# Antibody Fv variants against a Bacillus peptide ABC transporter ATP-binding protein

The surface covered by the antibody Fv comprised two helical stretches of the target, a short piece of strand and the neighbouring loops, with acidic and amide side chains lying beside hydrophobic ones. The target was a peptide ABC transporter ATP-binding protein from Bacillus, or possibly one domain of it. Every structure and outcome here was computed, and none was measured.

Target sequence: MKQKVQYDYLFEDELSKNVINDLGGQFKLIFDDFDKNGYLTIYQNKKELEMFLGNHVTTTELANEFTSDYFSTNKNYKVTYKSKPSLFNYERPRTVTKVKKGLFLVKQNDLILEFKYVPEIDGFRISEITYLK

Starting Fv: VH: QVQLQESGPGLVKPSETLSLTCTVSGFSISIAHLHWVRQAPGKGLEWLGVIIVGVRTVYNTPFTSRLTISVDTSKNQFSLKLSSVTAADTAVYYCARPLHSIFAHWGQGTLVTVSS VL: EIVLTQSPDFQSVTPKEKVTITCRASQSILSSLHWYQQKPDQSPKLLIKHASDIQSGIPSRFSGSGSGTDFTLTINSLEAEDAATYYCQQQFGLRATFGQGTKLEIK

Folding the sequences together gives this model.
């Protein structure tokens, strides 16, 4: 008989360079994913984009705010952007500040990303984006 | 604790439909992306598709005409149906839930044999 | 679709040796490349996440490196229990792909 597999959540409260790059870099990849008509190719609608962000990159609240602020759906239900914000560039320097256990600020030029450890998913999510200009 | 468990018939006849259910505990599937992955004997892992609950499904290209992934949120279950099976569909089938694009949570797998 | 190509497909190795397994992505995936170990009749087990971040509880003889398109899993001083099949995996957007696998046997 096959044994059931159970998973414990693993505590992780340190923020690695690769997590910063992979999560922060997703925003650039999203804005690089438009076809010649200006529509997203990977995500068929705004809800898909919001759910991707909230499940893999950001908190749920930030995912909703970001997609509402920067994306729209046309009458054919295709997704296009309203405006393009400053985007994190993983190939460039940044300053990482630990505010407290499980909470970090990553500053690059006029962009600040807040990284928050979320125990329910045993990992970090971007919880806030601040644009200084 | 998170658990995923596959269930369904271990033997399916050629040309029929393979049906599996993944029962999930430890989180609500109503806000999750839920995946199916299979592995033919002696072969590698093959991603089949994902359901974004309440939104849509995305299938690996070779399976778009034969694969259906669906959910029953009241039972915290999601399901796979693969139509018109052949011996090439014999495999261990896994359900999985990625975190940060990482397949961290897997079911134990269930072998489905396609044979007359 | 992003294709992951592993090399080698198979390797028979003497205990205590160093093993290097490569994974090449068909386009840049940043550091979003993850490595799994799978033993017979078991589900895959996460070894390395985000190219080089070793999962908690994994022996220090395992390490990973790379970014962009070229990634490497290294096992320093192999142990008998490291006989397994190793997979790389990525998920860009909603689609996931796995490398074809590398089977290691210990002489």
């Amino acid at each position: 008989m096959k044994q059931k597999v159970q998973y414990d959540y693993l505590f992780e409260d340190e923020l690695s360079k690769n997590v910063i790059n992979d999560l922060g870099g997703q925003f650039k990849l999203i804005f690089d994913d438009f076809d010649k008509n200006g529509y997203l190719t990977i995500y068929q609608n705004k809800k898909e984009l919001e759910m991707f962000l909230g499940n893999h990159v950001t908190t749920t609240e930030l995912a909703n705010e970001f997609t509402s602020d920067y994306f729209s759906t046309n009458k054919n239900y295709k997704v296009t952007y309203k405006s393009k914000p400053s985007l994190f560039n993983y190939e460039r320097p940044r300053t990482v500040t630990k505010v407290k256990k499980g909470l970090f600020l990553v500053k690059q030029n006029d962009l600040i990303l807040e990284f928050k450890y979320v125990p329910e998913i045993d990992g970090f999510r971007i919880s806030e984006i601040t644009y200084l200009k | 604790q998170v658990q995923l468990q596959e269930s369904g018939p271990g033997l399916v006849k050629p040309s029929e439909t393979l049906s599996l259910t993944c029962t999930v505990s430890g989180f609500s599937i109503s806000i999750a992306h839920l995946h199916w992955v299979r592995q033919a004997p002696g072969k590698g892992l093959e991603w089949l598709g994902v359901i974004i609950v309440g939104v849509r499904t995305v299938y690996n290209t070779p399976f778009t005409s034969r694969l259906t992934i669906s959910v029953d949120t009241s039972k915290n279950q999601f399901s796979l149906k693969l139509s018109s099976v052949t011996a090439a569909d014999t495999a261990v089938y896994y359900c999985a839930r990625p975190l940060h694009s990482i397949f961290a949570h897997w079911g134990q797998g269930t072998l489905v044999t396609v044979s007359s | 679709e992003i294709v992951l190509t592993q090399s080698p497909d198979f390797q028979s190795v003497t205990p205590k040796e160093k093993v290097t397994i490569t994974c090449r992505a068909s386009q840049s995936i940043l550091s979003s490349l993850h490595w799994y170990q799978q033993k017979p009749d078991q589900s895959p087990k996460l070894l390395i996440k985000h190219a080089s971040d070793i999962q908690s509880g994994i022996p220090s003889r395992f390490s990973g490196s790379g970014s962009g398109t070229d990634f490497t899993l290294t096992i320093n001083s192999l142990e008998a229990e490291d006989a397994a099949t190793y997979y790389c995996q990525q998920q860009f957007g909603l689609r996931a792909t796995f490398g074809q696998g590398t089977k290691l046997e210990i002489k």

The prefixes H: and L: mark the binder's heavy and light chains, and residues without a prefix belong to the target. Numbering is sequential along each chain and follows no antibody scheme. Each mutant was compared with the parent sequence, meaning the best design up to that point.

## The Asn18 helix and the strand around Phe124

Changing L: serine 52 to tyrosine was predicted to be deleterious, and the parent sequence was kept. In CDR-L2, the serine had formed a hydrogen bond with Asn18. The mutant could not be placed reliably on the target, but a tyrosine hydroxyl lies much farther from the backbone and probably could not stand in for that of serine.

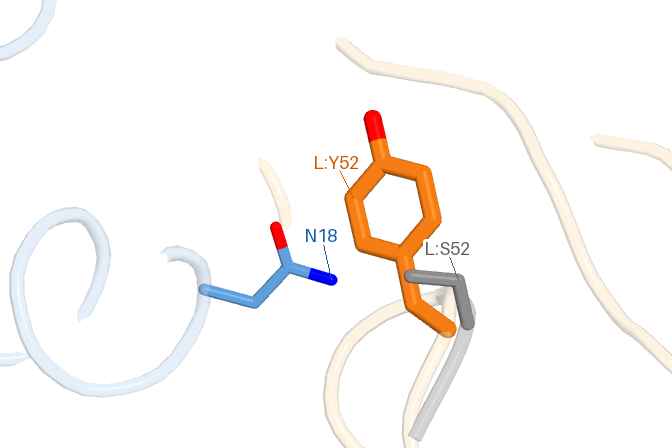
L: serine 52 to tyrosine beside Asn18, laid onto the parent's pose, with the old side chain gray, the new one orange and the target blue. The close-ups each come from a single predicted structure, whose polar contacts are dashed; the text follows the consensus of the predictions, so the two can differ.

A mutant combining H: histidine 100 to glutamine with L: glutamine 91 to phenylalanine was predicted to bind better and became the parent sequence. In CDR-H3, H:His100 had rested against His56, Ile121, Phe124 and Arg125, hydrogen bonding to Arg125 and the Phe124 backbone. Glutamine kept the backbone bond and lay against Gly123, as suits a flexible amide beside a strand. In CDR-L3, L:Gln91 had only grazed His56, and the phenylalanine made no consistent contact. The contacts did not explain the gain, and neither change could be credited alone.

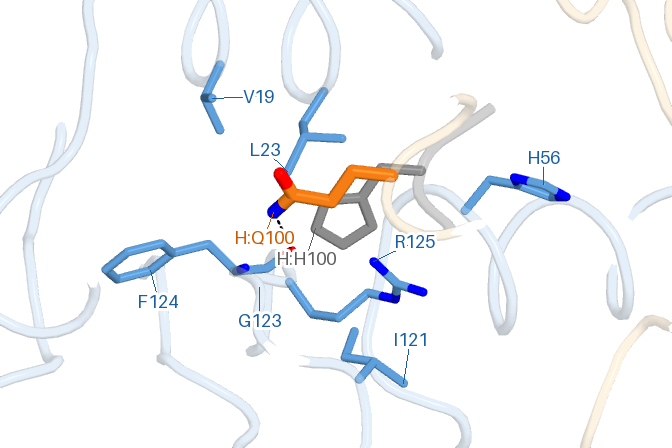
H: histidine 100 to glutamine, with His56, Ile121, Gly123, Phe124 and Arg125.

With L: serine 31 to lysine, the modelled interaction got much weaker, and the change was dropped. This CDR-L1 serine had sat against Asn18 while its backbone hydrogen bonded to Asp22. No dependable pose emerged for the mutant. Although lysine can pair with aspartate, there may have been too little room for it this close to the helix.

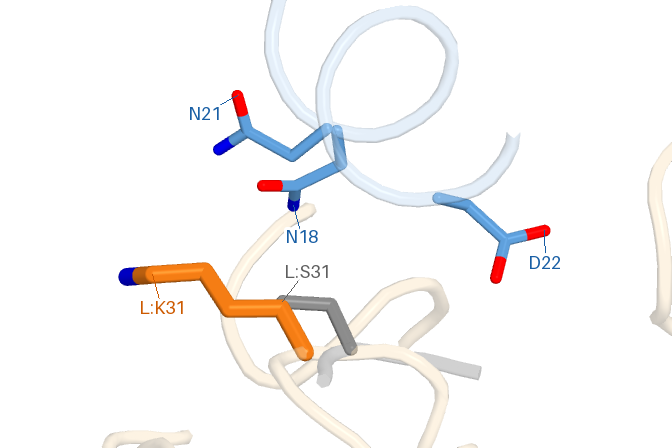
L: serine 31 to lysine, with Asn18, Asn21 and Asp22.

The change of H: glutamine 100 to glutamate was predicted to be neutral, so glutamine stayed. Glutamate lay against Ile121, without the Gly123 contact or the hydrogen bond to the Phe124 backbone. That bond therefore seemed dispensable, or its loss was offset, when the side chain kept a similar size.

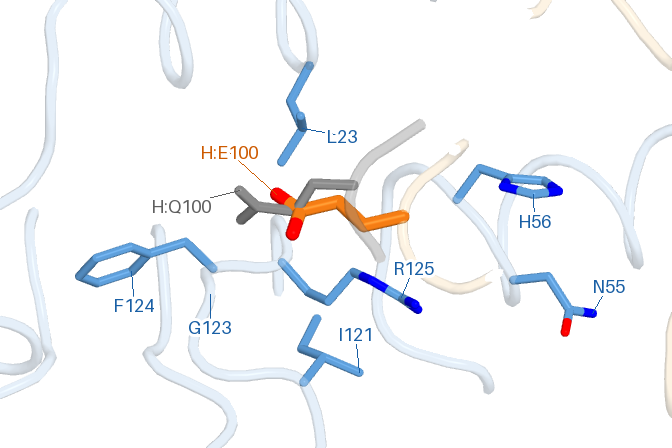
H: glutamine 100 to glutamate, with His56, Ile121, Gly123, Phe124 and Arg125.

## CDR-L2 along Ser16 to Asp22

Together, L: histidine 50 to lysine and L: aspartate 53 to asparagine were expected to reduce affinity greatly, and neither was kept. L:His50 had fitted against Asn18, Val19 and Asp22, hydrogen bonding to Asn18 through its backbone and to Asp22 through its ring. L:Asp53 had hydrogen bonded to Ser16. The mutant's binding geometry was uncertain, and the loss could not be divided between the changes.

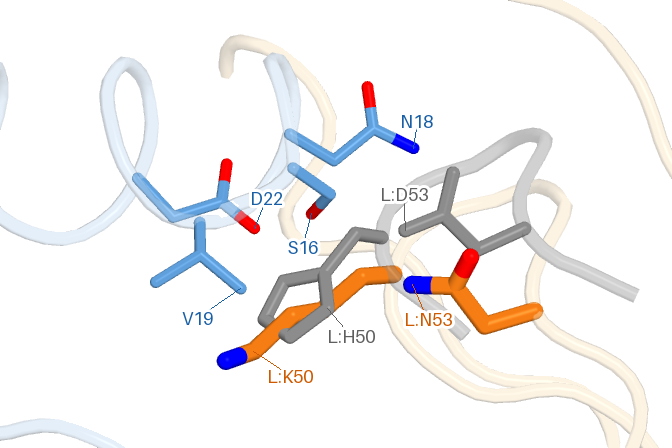
L: histidine 50 to lysine and L: aspartate 53 to asparagine, with Ser16, Asn18, Val19 and Asp22.

The single mutant L: aspartate 53 to threonine was predicted to bind far worse and was set aside. It gave no trustworthy pose. Threonine is uncharged and branches near the backbone, so it may have been a poor replacement for a carboxylate accepting a hydrogen bond from Ser16.

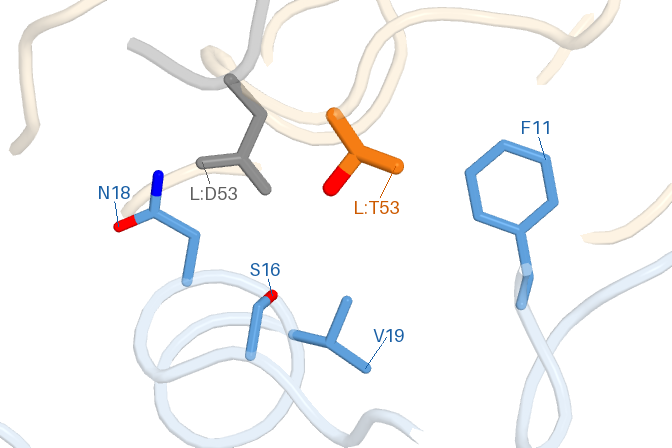
L: aspartate 53 to threonine, with Phe11, Ser16, Asn18 and Val19.

Changing L: histidine 50 to tyrosine made the modelled interaction much weaker, so histidine remained. The new contacts could not be established. As both mutants lacking this histidine fared badly, the site plausibly favoured a compact ring able both to lie on the helix and to bond with Asp22, although lysine was never tested alone.

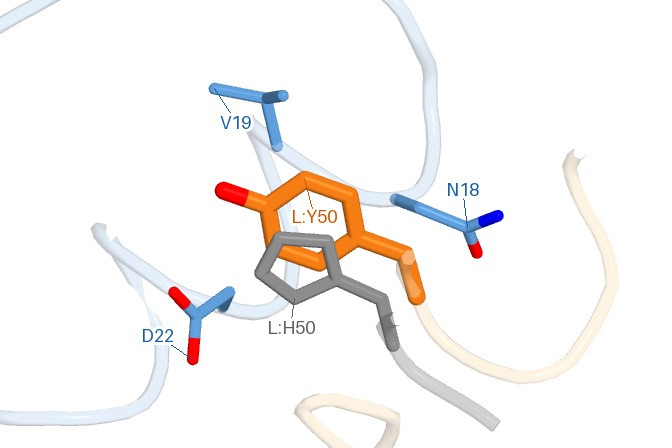
L: histidine 50 to tyrosine, with Asn18, Val19 and Asp22.

## The helix from Met51 to His56

In CDR-H1, H: histidine 33 to phenylalanine was expected to enhance affinity and was carried forward. The histidine had touched Asn55 and hydrogen bonded to His56. Phenylalanine gave up that bond and nestled against Met51, Phe52 and Asn55. Covering the methionine and the target's aromatic ring with a nonpolar group probably outweighed the lost polar contact.

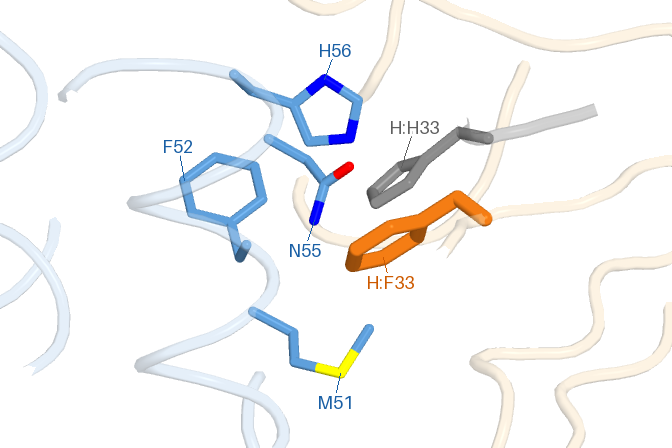
H: histidine 33 to phenylalanine, with Met51, Phe52, Asn55 and His56.

The pairing of H: valine 53 to aspartate with H: serine 101 to histidine was predicted to be strongly deleterious, leaving the parent sequence unchanged. H:Val53 in CDR-H2 had brushed Met51, and the backbone of H:Ser101 in CDR-H3 had hydrogen bonded to His56. The mutant could not be positioned with confidence. A charge beside Met51, a polar ring near His56, or both might have been responsible.

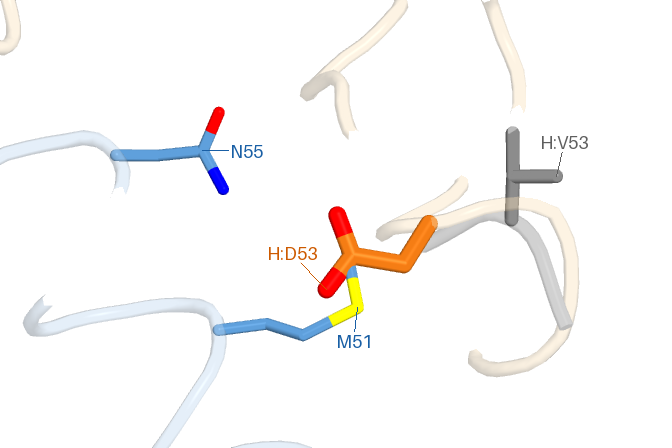
H: valine 53 to aspartate, laid onto the parent's pose, with Met51 and Asn55.

## The acidic residues Asp122 and Glu48

A mutant carrying L: lysine 49 to glycine and L: serine 52 to asparagine was predicted to bind far worse and was discarded. The framework residue L:Lys49 had formed a salt bridge with Asp122 and a hydrogen bond to its backbone. Glycine made no lasting contact, whereas L:Asn52 preserved the bond to Asn18. The pose shifted, and despite some new nonpolar contacts, the hydrogen bonds from L:Ser56 to Asp122 and from H:Ser101 to His56 disappeared. Losing the lysine was a plausible cause, though this mutant did not isolate it.

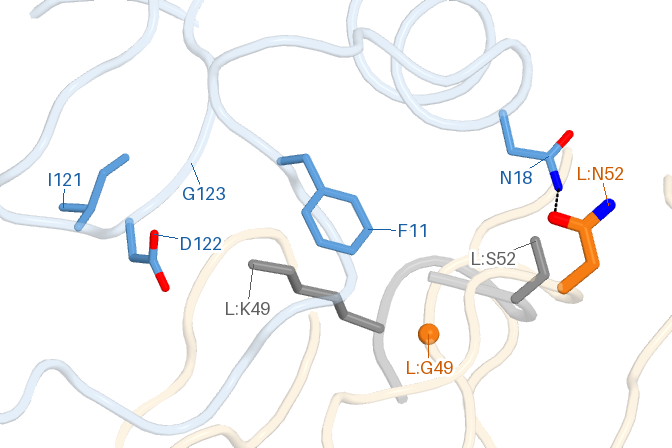
L: lysine 49 to glycine and L: serine 52 to asparagine, with Asn18, Ile121, Asp122 and Gly123.

Changing H: arginine 56 to tyrosine was expected to reduce affinity, and arginine was retained. From CDR-H2 it had lain along Gln44 and Glu48, forming a salt bridge with the latter. Tyrosine still touched Glu48 but could not pair with its charge. The binder also moved, gaining contacts with Met51, His56 and Leu29 while losing light-chain hydrogen bonds to Asn18 and Asp122. The extra packing apparently did not repay the polar losses.

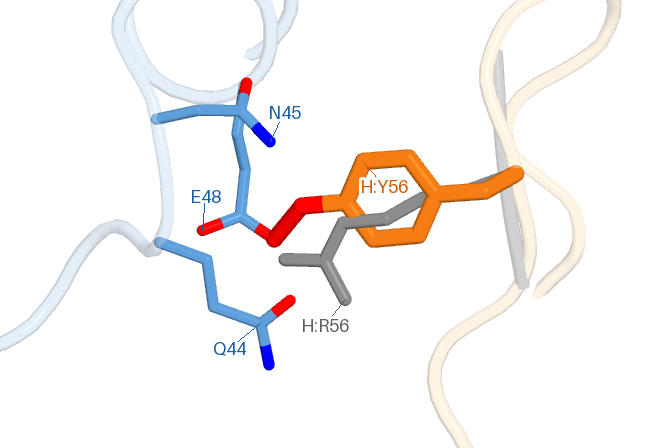
H: arginine 56 to tyrosine, with the parent laid onto the new pose beside Gln44, Asn45 and Glu48.

## His56 and the neighbouring strand

In CDR-H3, H: proline 98 to serine was predicted to be beneficial and entered the parent sequence. Proline had pressed against His56, which serine scarcely reached. Elsewhere, the H:Ile31 backbone gained a hydrogen bond to Asn55, H:Arg56 gained one to the Ile42 backbone, and L:Phe91 met His56, while L:Phe92 left Ile42. Removing the rigid proline ring may have let the surrounding loops settle more favourably.

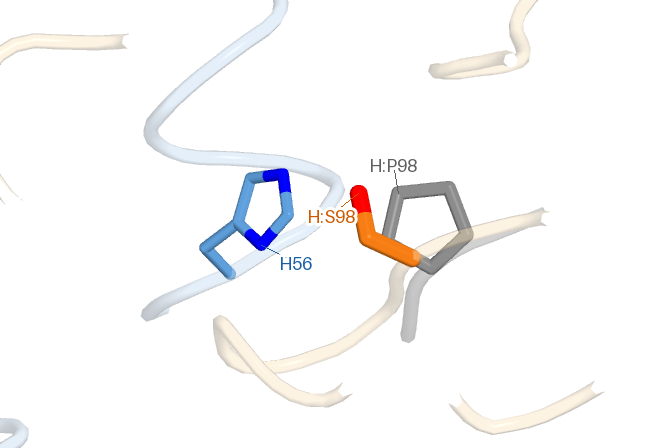
H: proline 98 to serine, with His56.

With L: lysine 49 to asparagine, the modelled interaction became far weaker, so lysine stayed. It had been donating a hydrogen bond to the Asp122 backbone, and the mutant had no well-defined pose. Asparagine, like glycine earlier, lacked lysine's reach and positive charge, suggesting that one or both mattered here.

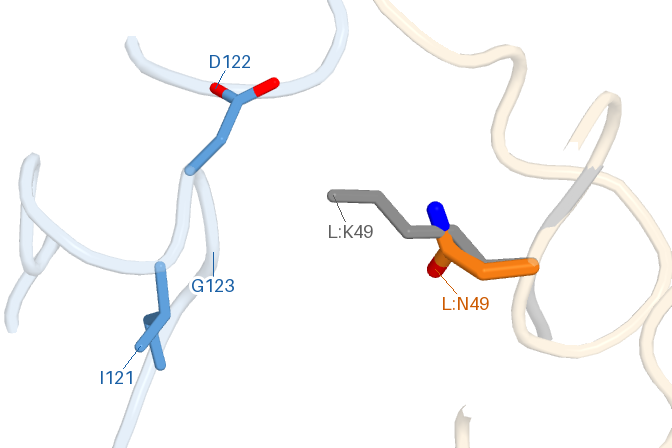
L: lysine 49 to asparagine, laid onto the parent's pose, with Ile121, Asp122 and Gly123.

The change of H: glutamine 100 to arginine was expected to reduce affinity sharply and was not kept. In this parent sequence, the glutamine's backbone bonded to Asn55 and His56, while its side chain touched Ile121 and bonded to the Phe124 backbone. The mutant's placement was unresolved. Since glutamate had been tolerated, arginine was perhaps too long, or its charge unwelcome near Arg125.

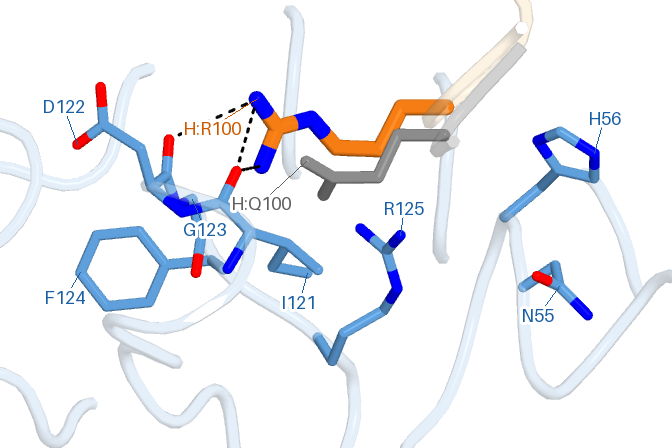
H: glutamine 100 to arginine, with Asn55, His56 and Ile121 through Arg125.

The mutant with H: serine 98 to glycine was predicted to bind worse, and serine remained. Both residues only skimmed His56, so the contacts offered no explanation. Glycine may have left the loop too flexible, where proline had held it too stiffly.

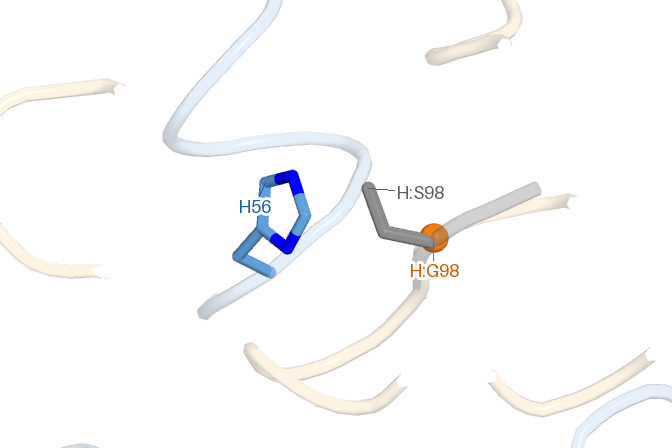
H: serine 98 to glycine, with His56.

Changing H: serine 101 to leucine strengthened the modelled interaction, giving a new parent sequence. Leucine preserved the backbone hydrogen bond to His56 and added packing against Phe52 and His56. Elsewhere, contacts formed with Lys47, Gly123 and Ile42, while H:Ile52 and L:Leu94 drew away from Glu48. The aliphatic side chain probably helped cover the patch that also received H:Phe33. The earlier histidine here was more polar, but its accompanying change prevented a clean comparison.

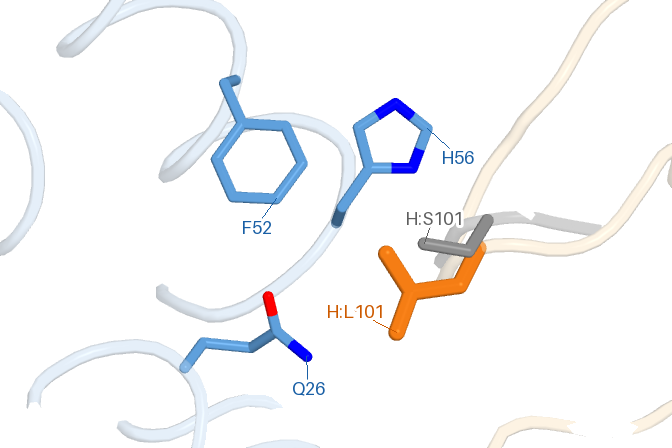
H: serine 101 to leucine, with Gln26, Phe52 and His56.

## CDR-L1 and CDR-L3

Combining L: serine 31 to glutamine with L: leucine 94 to valine was predicted to be highly deleterious, and both changes were dropped. Glutamine kept the contacts with Asn18 and Asp22 and added packing and a hydrogen bond at Asn21. L:Leu94 had lain against Ile42, Tyr43 and Phe52, whereas the shorter valine made only glancing contact with Tyr43, Glu48 and Phe52. H:Arg56 also lost its bond to the Ile42 backbone. Poorer hydrophobic packing could explain the result, but the earlier lysine mutant suggested that a long replacement for L:Ser31 might also carry a cost.

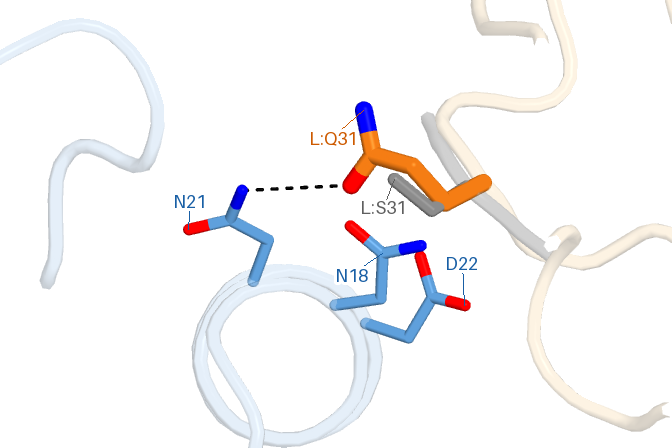
L: serine 31 to glutamine, with Asn18, Asn21 and Asp22.

## The whole interface

The best design carried H:Phe33, H:Ser98, H:Gln100, H:Leu101 and L:Phe91, and it was predicted to bind far better than the starting Fv, with a confidently modelled interface.

Final Fv: VH: QVQLQESGPGLVKPSETLSLTCTVSGFSISIAFLHWVRQAPGKGLEWLGVIIVGVRTVYNTPFTSRLTISVDTSKNQFSLKLSSVTAADTAVYYCARSLQLIFAHWGQGTLVTVSS VL: EIVLTQSPDFQSVTPKEKVTITCRASQSILSSLHWYQQKPDQSPKLLIKHASDIQSGIPSRFSGSGSGTDFTLTINSLEAEDAATYYCQQFFGLRATFGQGTKLEIK

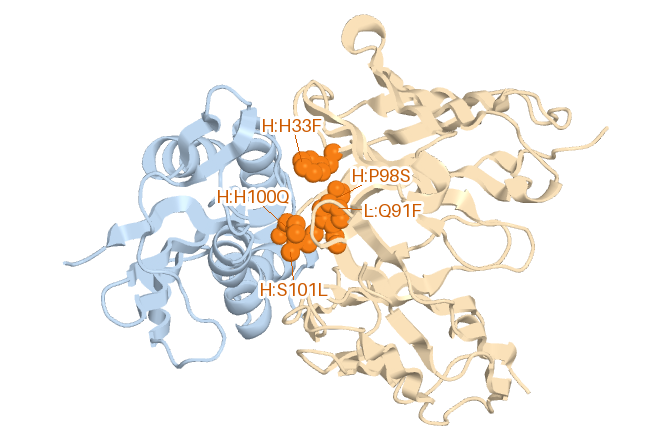
The final complex, with the target pale blue, the binder pale orange and the side chains that differ from the start as orange spheres.

Over Met51, Phe52 and His56, the predictions favoured nonpolar cover from an aromatic H:Phe33 and an aliphatic H:Leu101, probably supported by the reach of L:Leu94. Within CDR-H3, they preferred H:Ser98 to proline or glycine, and accepted H:Gln100 or the similarly sized glutamate beside the strand.

At the polar sites, they favoured long, positively charged side chains, with H:Arg56 facing Glu48 and L:Lys49 facing Asp122. Along Ser16 to Asp22, they favoured compact hydrogen-bonding residues, namely L:Ser31, L:His50, L:Ser52 and L:Asp53. The predictions argued against adding bulk along that stretch, replacing its aspartate, removing either basic residue, or putting arginine in place of H:Gln100.